Side-chain swaps in a minibinder against a DUF2148 protein

The target was a DUF2148 domain-containing protein from Bacteroidota.

Target sequence: MIQNETSLRHNALLEAGRRMLTAARTAPKGKGKDNLILLLVDGPELATLADYMDASVERHGRKFFHRDALNIRQAEAVVIMGTSLSNMGLNCGYCGFPTCEAKDKAGELPCAFPLNDLGIALGSACATAADLRVDTRVMFSAGTAAMELGWLGAECRAAYAIPLSATGKNPFFDRVSTRPQ

Starting binder sequence: GRSRIQRRLDFLEYDLFDSGDPRFLEFAPYLFRRLQQLLRQAEERGDERAARQARRLMRRLYEAAKRNGIDIV

This is the structural model for those sequences.
């Protein structure tokens, strides 16, 4: 059997995405509490995500969503990682309250520790992609859009997306050029 | 004051009905599910104002989708 790399590429990037999900799931977490919500997305849902990002450009503070939507349309697959922000019970003070009890009395304010855990998981997943020579870019924009579309469920309060590509040039860090494109 | 759930519902209401952008209705199946999620969260917390808002928006979205031939169920 003789197979062209281009015909194998999609499945190879899905496999890379699955390995990234494993790396995120096994990343260190405070108190061993796993608040991560992990998705791998390909196919028509990527167009839906990019279209939603474009529709939200005029909504307050979102002009960069169009640039990022172009990257989502170029991606073979997208890893999406989110978290709840519920109290971890550590009394660490990172949120600015002296105790978790004090924070709970003030309302449903975000706990800092799940965001820290999400950051470690993002780094672990991106390191895995780099070991596989897969091009990536961490995006707040696409993560927010996926969350607003309800893809990560009711408990998700913060999310990022990581588009995947393995073409001849990394498409996610295009620069302004004085040459025609 | 307005709860966190109510503020999220306000953003959805704006996008769907006040923005003037017809593309938001194309996401109706996803946004209807999001409204269901927010309704469940409001009910779990006893946030009756948010729950009533979510139900009202779900009815409104269902009817708008139906008028435009969009299947959200």
């Amino acid at each position: 059997m003789i197979q062209n790399e281009t015909s194998l590429r999609h499945n190879a990037l899905l496999e890379a995405g699955r390995r990234m999900l494993t790396a995120a799931r096994t990343a260190p977490k405070g108190k061993g509490k796993d608040n991560l919500i992990l998705l791998l997305v390909d196919g028509p849902e990527l167009a839906t995500l990019a279209d939603y990002m474009d529709a939200s450009v005029e909504r307050h503070g979102r002009k960069f969503f169009h640039r990022d939507a172009l990257n989502i349309r170029q991606a073979e697959a997208v890893v999406i990682m989110g978290t709840s922000l519920s109290n971890m019970g550590l009394n660490c003070g990172y949120c600015g309250f002296p105790t978790c009890e004090a924070k709970d009395k003030a309302g449903e304010l975000p706990c800092a520790f799940p965001l820290n855990d999400l950051g470690i998981a993002l780094g672990s997943a991106c390191a895995t992609a780099a070991d596989l020579r897969v091009d990536t870019r961490v995006m707040f924009s696409a993560g927010t859009a996926a969350m607003e579309l309800g893809w990560l469920g009711a408990e998700c309060r913060a999310a990022y997306a990581i588009p995947l590509s393995a073409t001849g040039k990394n498409p996610f860090f295009d620069r302004v050029s004085t040459r025609p494109q | 004051g307005r709860s966190r759930i109510q503020r999220r519902l306000d953003f959805l209401e704006y996008d769907l009905f006040d923005s003037g952008d017809p593309r938001f209705l194309e996401f109706a199946p996803y946004l209807f599910r999001r409204l269901q999620q927010l309704l469940r969260q409001a009910e779990e917390r006893g946030d009756e104002r948010a729950a009533r808002q979510a139900r009202r928006l779900m009815r409104r979205l269902y009817e708008a989708a139906k008028r435009n031939g969009i299947d959200i169920v």

All structures and binding effects described here were predicted from computer models, not measured.

1. D15E lengthened Asp15, in the binder's first helix, which lay against target Arg59 and formed a salt bridge with it. Predicted binding remained about the same, and the starting design stayed the baseline. Glu15 instead hydrogen-bonded to target Tyr52 and approached the like-charged Glu148, against which binder Phe11 now packed. The gains and losses may have cancelled.

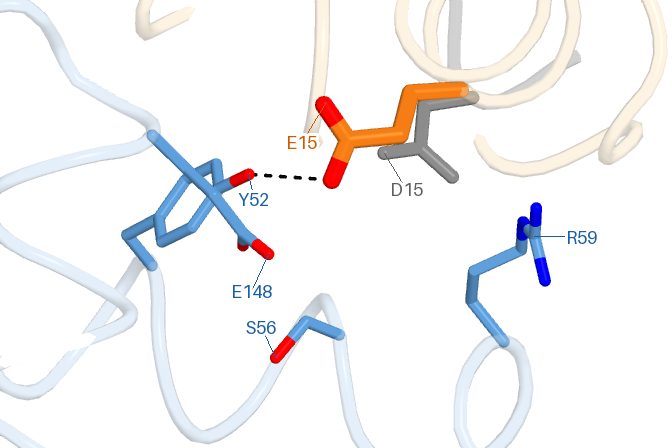
D15E, with the old side chain in gray, the new one in orange, and target Tyr52, Ser56, Arg59 and Glu148 in blue. Throughout, dashed lines are the polar contacts of just the one model drawn; a bond that most other predictions lack is treated as absent in the text.

2. D15Y replaced the same partner of target Arg59 with an aromatic residue. Judged against the baseline, the modelled hold was far looser. The variant could not be placed reliably on the target, so its contacts were unknown. Possibly the bulky ring fitted poorly where a compact polar group had sat.

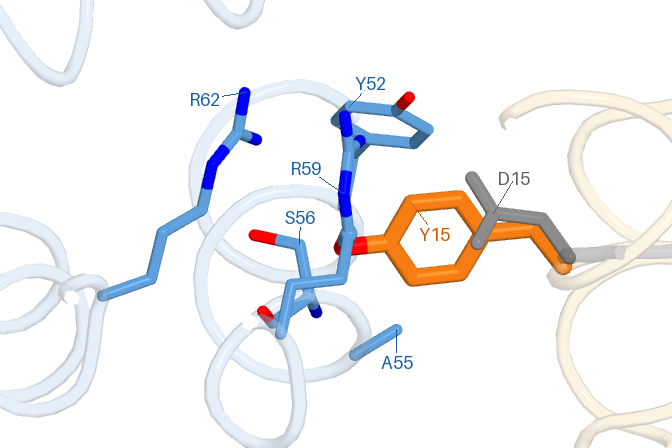
D15Y near target Tyr52, Ser56 and Arg59.

3. F11V+Q37S shortened two binder residues. Phe11, in the first helix, grazed target Arg59, while Gln37, in the second, hydrogen-bonded to the backbone of target Gly150 and lay against Gly150, Gly153 and Ala154. The pair was predicted to weaken binding. Val11 packed against Arg59, but Ser37 only brushed Ala154. Lost reach to this loop was a plausible cause, although neither swap was tested alone.

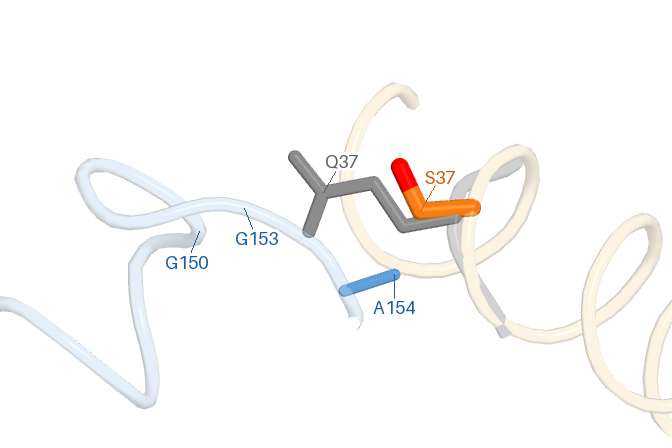
Q37S beside target Gly150, Gly153 and Ala154.

4. R4H changed Arg4, early in the binder's first helix, which formed a salt bridge with target Glu108 but also rested on the positively charged Arg157. Binding was expected to stay flat, and the swap was not kept. His4 hydrogen-bonded to Glu108 and still met Arg157. Reduced repulsion may have offset the lost salt bridge.

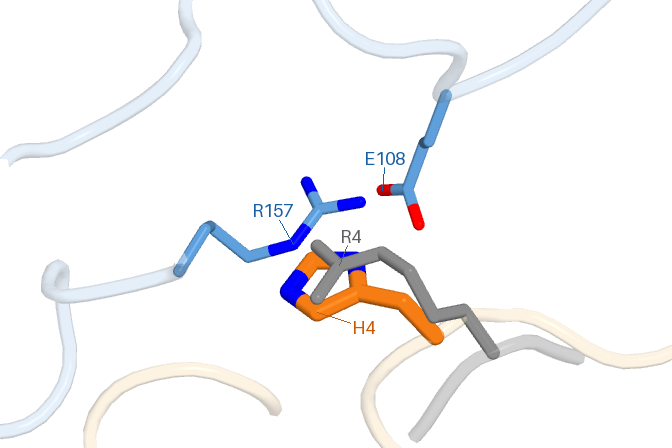
R4H with target Glu108 and Arg157.

5. R4F+Q37S replaced both the binder arginine touching target Glu108 and Arg157 and the glutamine bonded to target Gly150. In the model, the binder held the target far less firmly. Phe4 kept only packing against Arg157, and Ser37 only packing against Ala154. Losing polar links at both sites probably hurt, but their shares could not be separated.

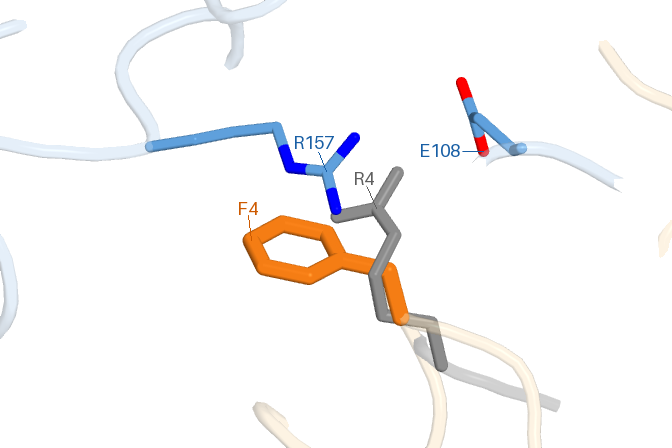
R4F with target Glu108 and Arg157.

6. F27W+Q37R enlarged two residues of the binder's second helix. Phe27 nestled among target Thr48, Asp51, Tyr52, Ala55 and Leu149, and Gln37 lay along the Gly150 loop. The computed verdict was strongly destabilizing for binding. No dependable arrangement of the complex emerged. Either larger side chain might have crowded a closely fitted site.

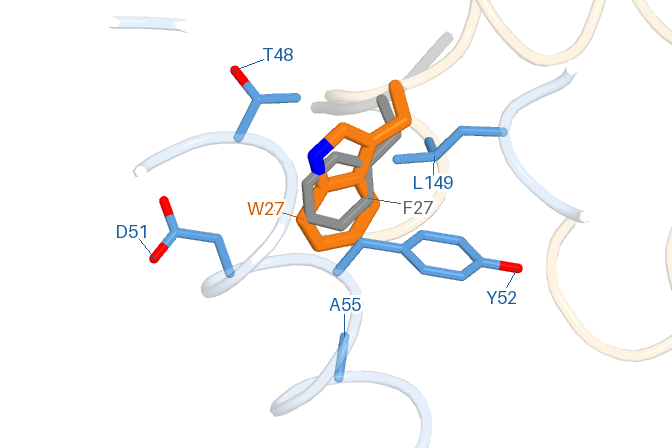
F27W among target Thr48, Asp51, Tyr52, Ala55 and Leu149.

7. Q37E turned the binder amide bonded to the backbone of target Gly150 into a carboxylate of similar size. For this variant, predicted binding deteriorated sharply. Glu37 retained only contact with target Ala154. Glutamine can donate a hydrogen bond to a backbone carbonyl and charged glutamate cannot, which likely explained the loss.

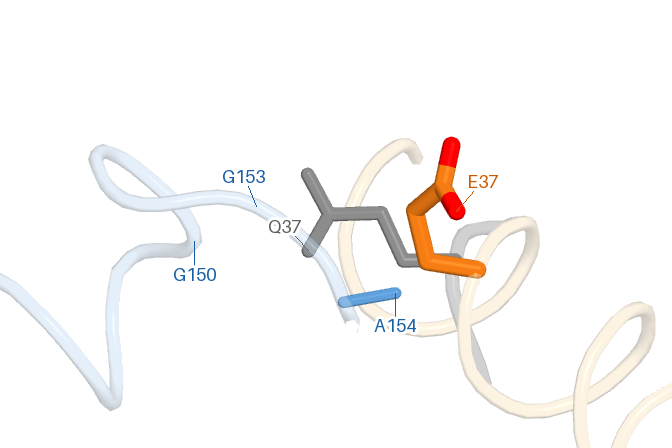
Q37E beside target Gly150, Gly153 and Ala154.

8. F11L exchanged binder Phe11, which scarcely reached target Arg59, for leucine. Compared with the baseline, the predicted hold was firmer, and this variant became the new baseline. Leu11 settled against Arg59, suggesting that a branched aliphatic group suited the arginine's hydrocarbon stem better than a rigid ring. Valine had made that contact too, though Q37S may have masked any benefit.

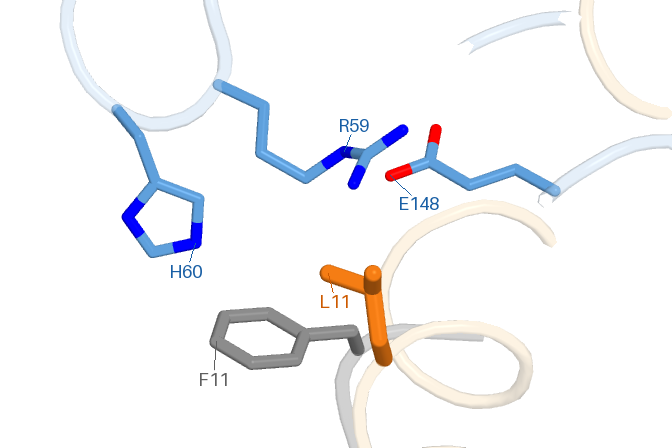
F11L near target Arg59, His60 and Glu148.

9. Q37E, now on the Leu11 baseline, again replaced the binder's hydrogen-bond partner for target Gly150. The swap greatly weakened computed binding. Glu37 touched target Ala154 and bonded to its backbone, but binder Arg34 and Gln41 lost their hydrogen bonds to target Gly153 and Glu155, respectively. The new bond apparently could not repay the disruption along the loop.

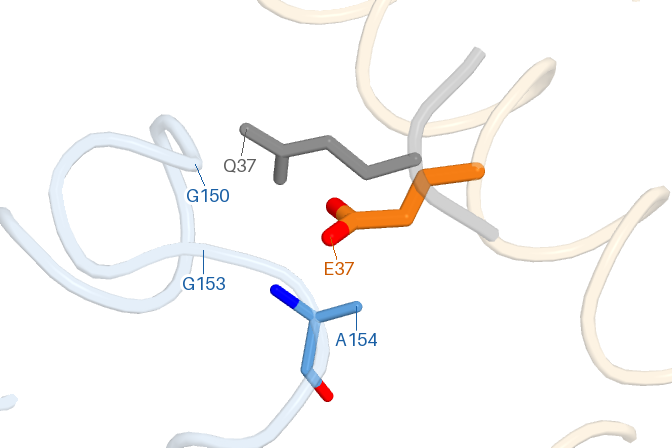
Q37E with target Gly150, Gly153 and Ala154.

10. D15S shortened binder Asp15, still paired with target Arg59. Binding was predicted to fall steeply. Ser15 offered Arg59 a hydrogen bond in place of the salt bridge and packing, while binder Phe24 gained contact with target Ser56. Unlike glutamate, serine made no bond to target Tyr52, perhaps being too short to compensate in that way.

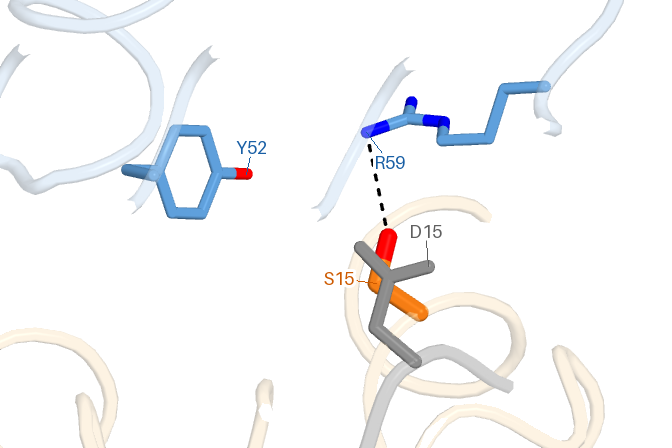
D15S with target Tyr52 and Arg59.

11. F27N put a small amide in place of the binder ring surrounded by target Thr48, Asp51, Tyr52, Ala55 and Leu149. With this swap, the modelled binder held the target much less firmly. Its position was too uncertain to assign contacts. Asparagine presumably could not replace the broad nonpolar surface of phenylalanine.

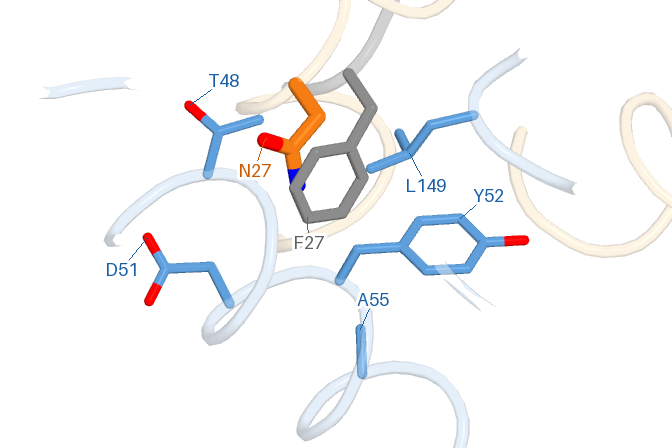
F27N among target Thr48, Asp51, Tyr52, Ala55 and Leu149.

12. F27N+Y30F combined that swap with removal of the hydroxyl from binder Tyr30, which lay a helical turn away against target Thr48, Leu149 and Trp151. The pair was predicted to be strongly destabilizing for the complex. Again the model gave no trustworthy placement. Since F27N alone had caused a large loss, little could be learned about Y30F.

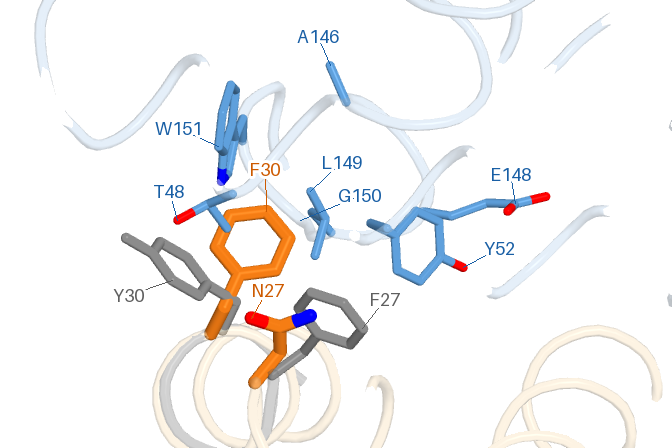
F27N+Y30F laid onto the earlier design's pose, near target Thr48, Tyr52, Leu149 and Trp151.

13. R23P altered Arg23, in the binder's second helix, which leaned on target Ala55. Predicted binding deteriorated greatly. Pro23 made no lasting target contact. Binder Asp15 traded its salt bridge for hydrogen bonds to target Arg59 and His60, binder Ser19 bonded to Arg59, and binder Leu31 left target Leu149. Proline's constrained backbone may have shifted how the helices met the target.

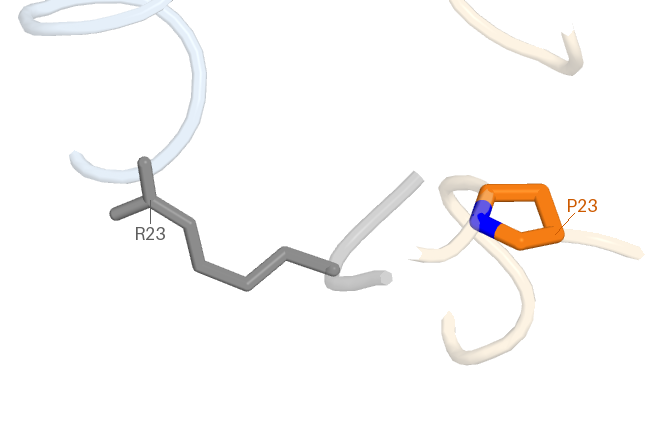
R23P, with the old binder laid onto the new pose and no target residue near enough to draw.

14. R4Y+Q41A changed both binder helices. Arg4 had paired with target Glu108 beside Arg157, while Gln41 had touched target Ala154 and hydrogen-bonded to its backbone and to Glu155. The computed hold was firmer than the baseline's, and both swaps were carried forward. Tyr4 packed against Glu108 and Arg157 and made a backbone hydrogen bond with Glu108, whereas Ala41 only skimmed the loop. Packing without charge repulsion at position 4 may have helped, but neither swap was isolated.

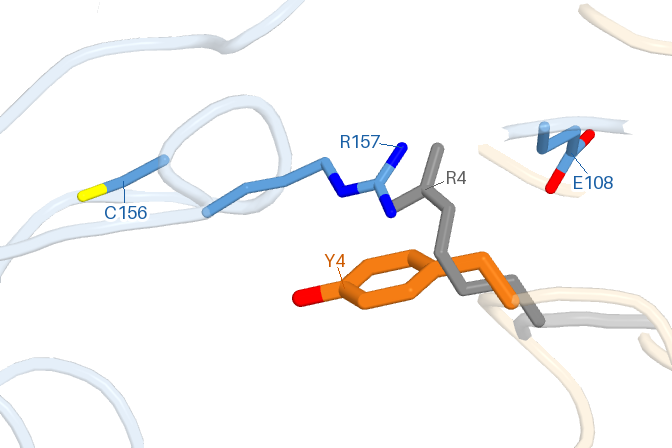
R4Y with target Glu108, Cys156 and Arg157.

15. D21F replaced Asp21, in the loop between the binder's first two helices, which had only glancing contact with target Ala55. The swap weakened predicted binding. Phe21 found no stable partner, and binder Leu31 lost target Leu149, although binder Arg45 gained packing against target Glu108. The ring may have disturbed the loop while offering nothing to the interface.

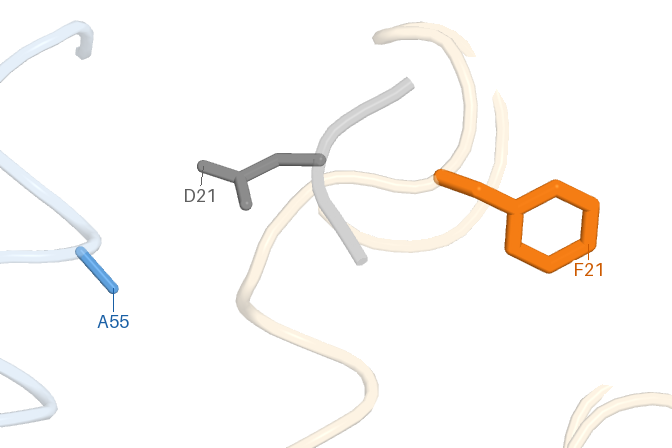
D21F near target Ala55.

16. R45Y changed Arg45, late in the binder's second helix, which in this baseline formed a salt bridge with target Glu155. Binding was expected to stay about level, so the baseline stood. Tyr45 rested on target Glu108 and hydrogen-bonded to its backbone, while binder Leu31 lost contact with target Leu149. The exchange appeared roughly even.

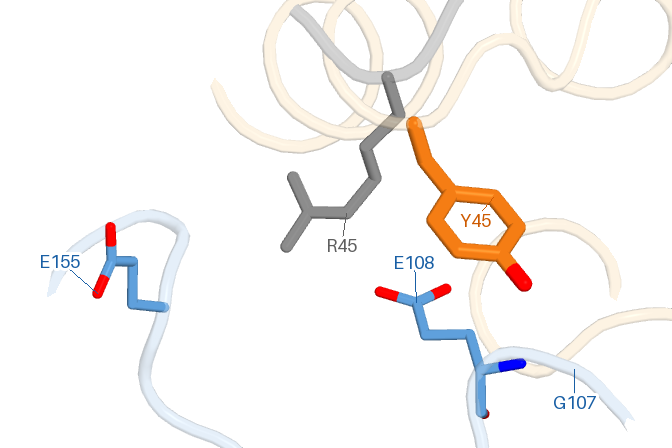
R45Y with target Gly107, Glu108 and Glu155.

17. D15N+R34N put neutral amides in place of binder Asp15, the partner of target Arg59, and binder Arg34, which lay against target Gly150. With both swaps, the binder was predicted to hold the target more firmly, and they were kept. Asn15 hydrogen-bonded to target Tyr52, and Asn34 bonded to the backbone of target Glu148 while touching Leu149 and Gly150. The target backbone also gained hydrogen bonds from binder Tyr4, at Cys156, and binder Arg8, at Met147 and Gly153, although binder Tyr30 and Gln37 lost some packing. A better fit along that backbone was a likely reason, but neither swap could be credited alone.

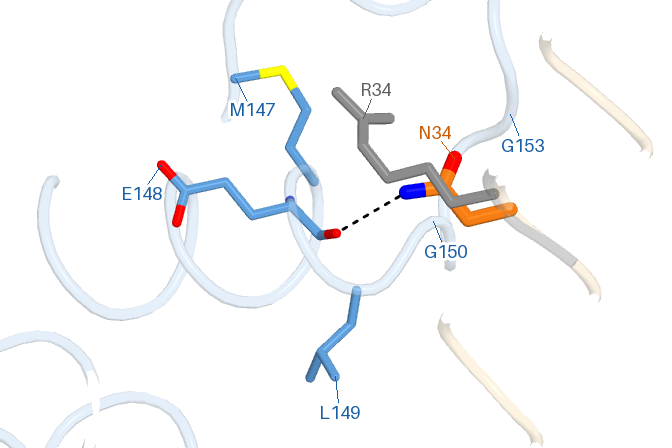
R34N beside target Met147, Glu148, Leu149, Gly150 and Gly153.

The best design overall carried R4Y+F11L+D15N+R34N+Q41A. It was predicted to bind far better than the starting design, and its interface was modelled with confidence.

Final binder sequence: GRSYIQRRLDLLEYNLFDSGDPRFLEFAPYLFRNLQQLLRAAEERGDERAARQARRLMRRLYEAAKRNGIDIV

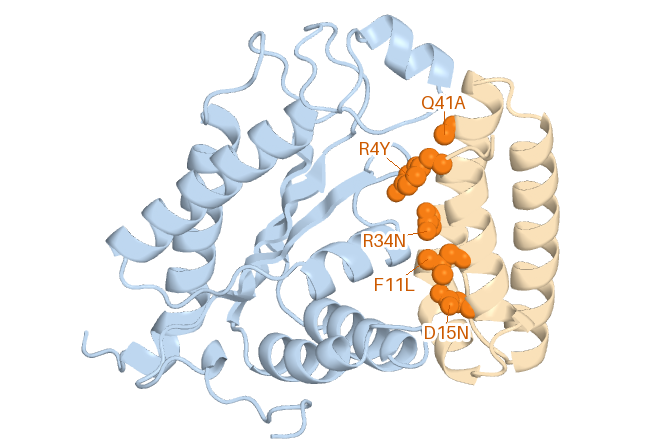
The whole final complex, with the target in pale blue, the binder in pale orange, and side chains that differ from the start as orange spheres.

The predictions favored a nonpolar center, with binder Phe24, Phe27, Tyr30 and Leu31 covering target Thr48, Tyr52, Ala55, Leu149 and Trp151. Beside it, they favored leucine at binder position 11, against target Arg59, and a polar side chain at 15 able either to form a salt bridge with Arg59 or to hydrogen-bond to Tyr52. In the best design, binder Tyr4, Arg8 and Asn34 bonded to the target backbone between Met147 and Cys156, and Tyr4 also engaged target Glu108 and Arg157. Positive charge was dispensable at binder positions 4 and 45.

The predictions disfavored asparagine at binder position 27, serine or tyrosine at 15, phenylalanine at 21 and proline at 23. They also favored keeping Gln37: although its contacts had faded in the final model, every variant that replaced it fared worse, and glutamate there was enough by itself to cause a large predicted loss.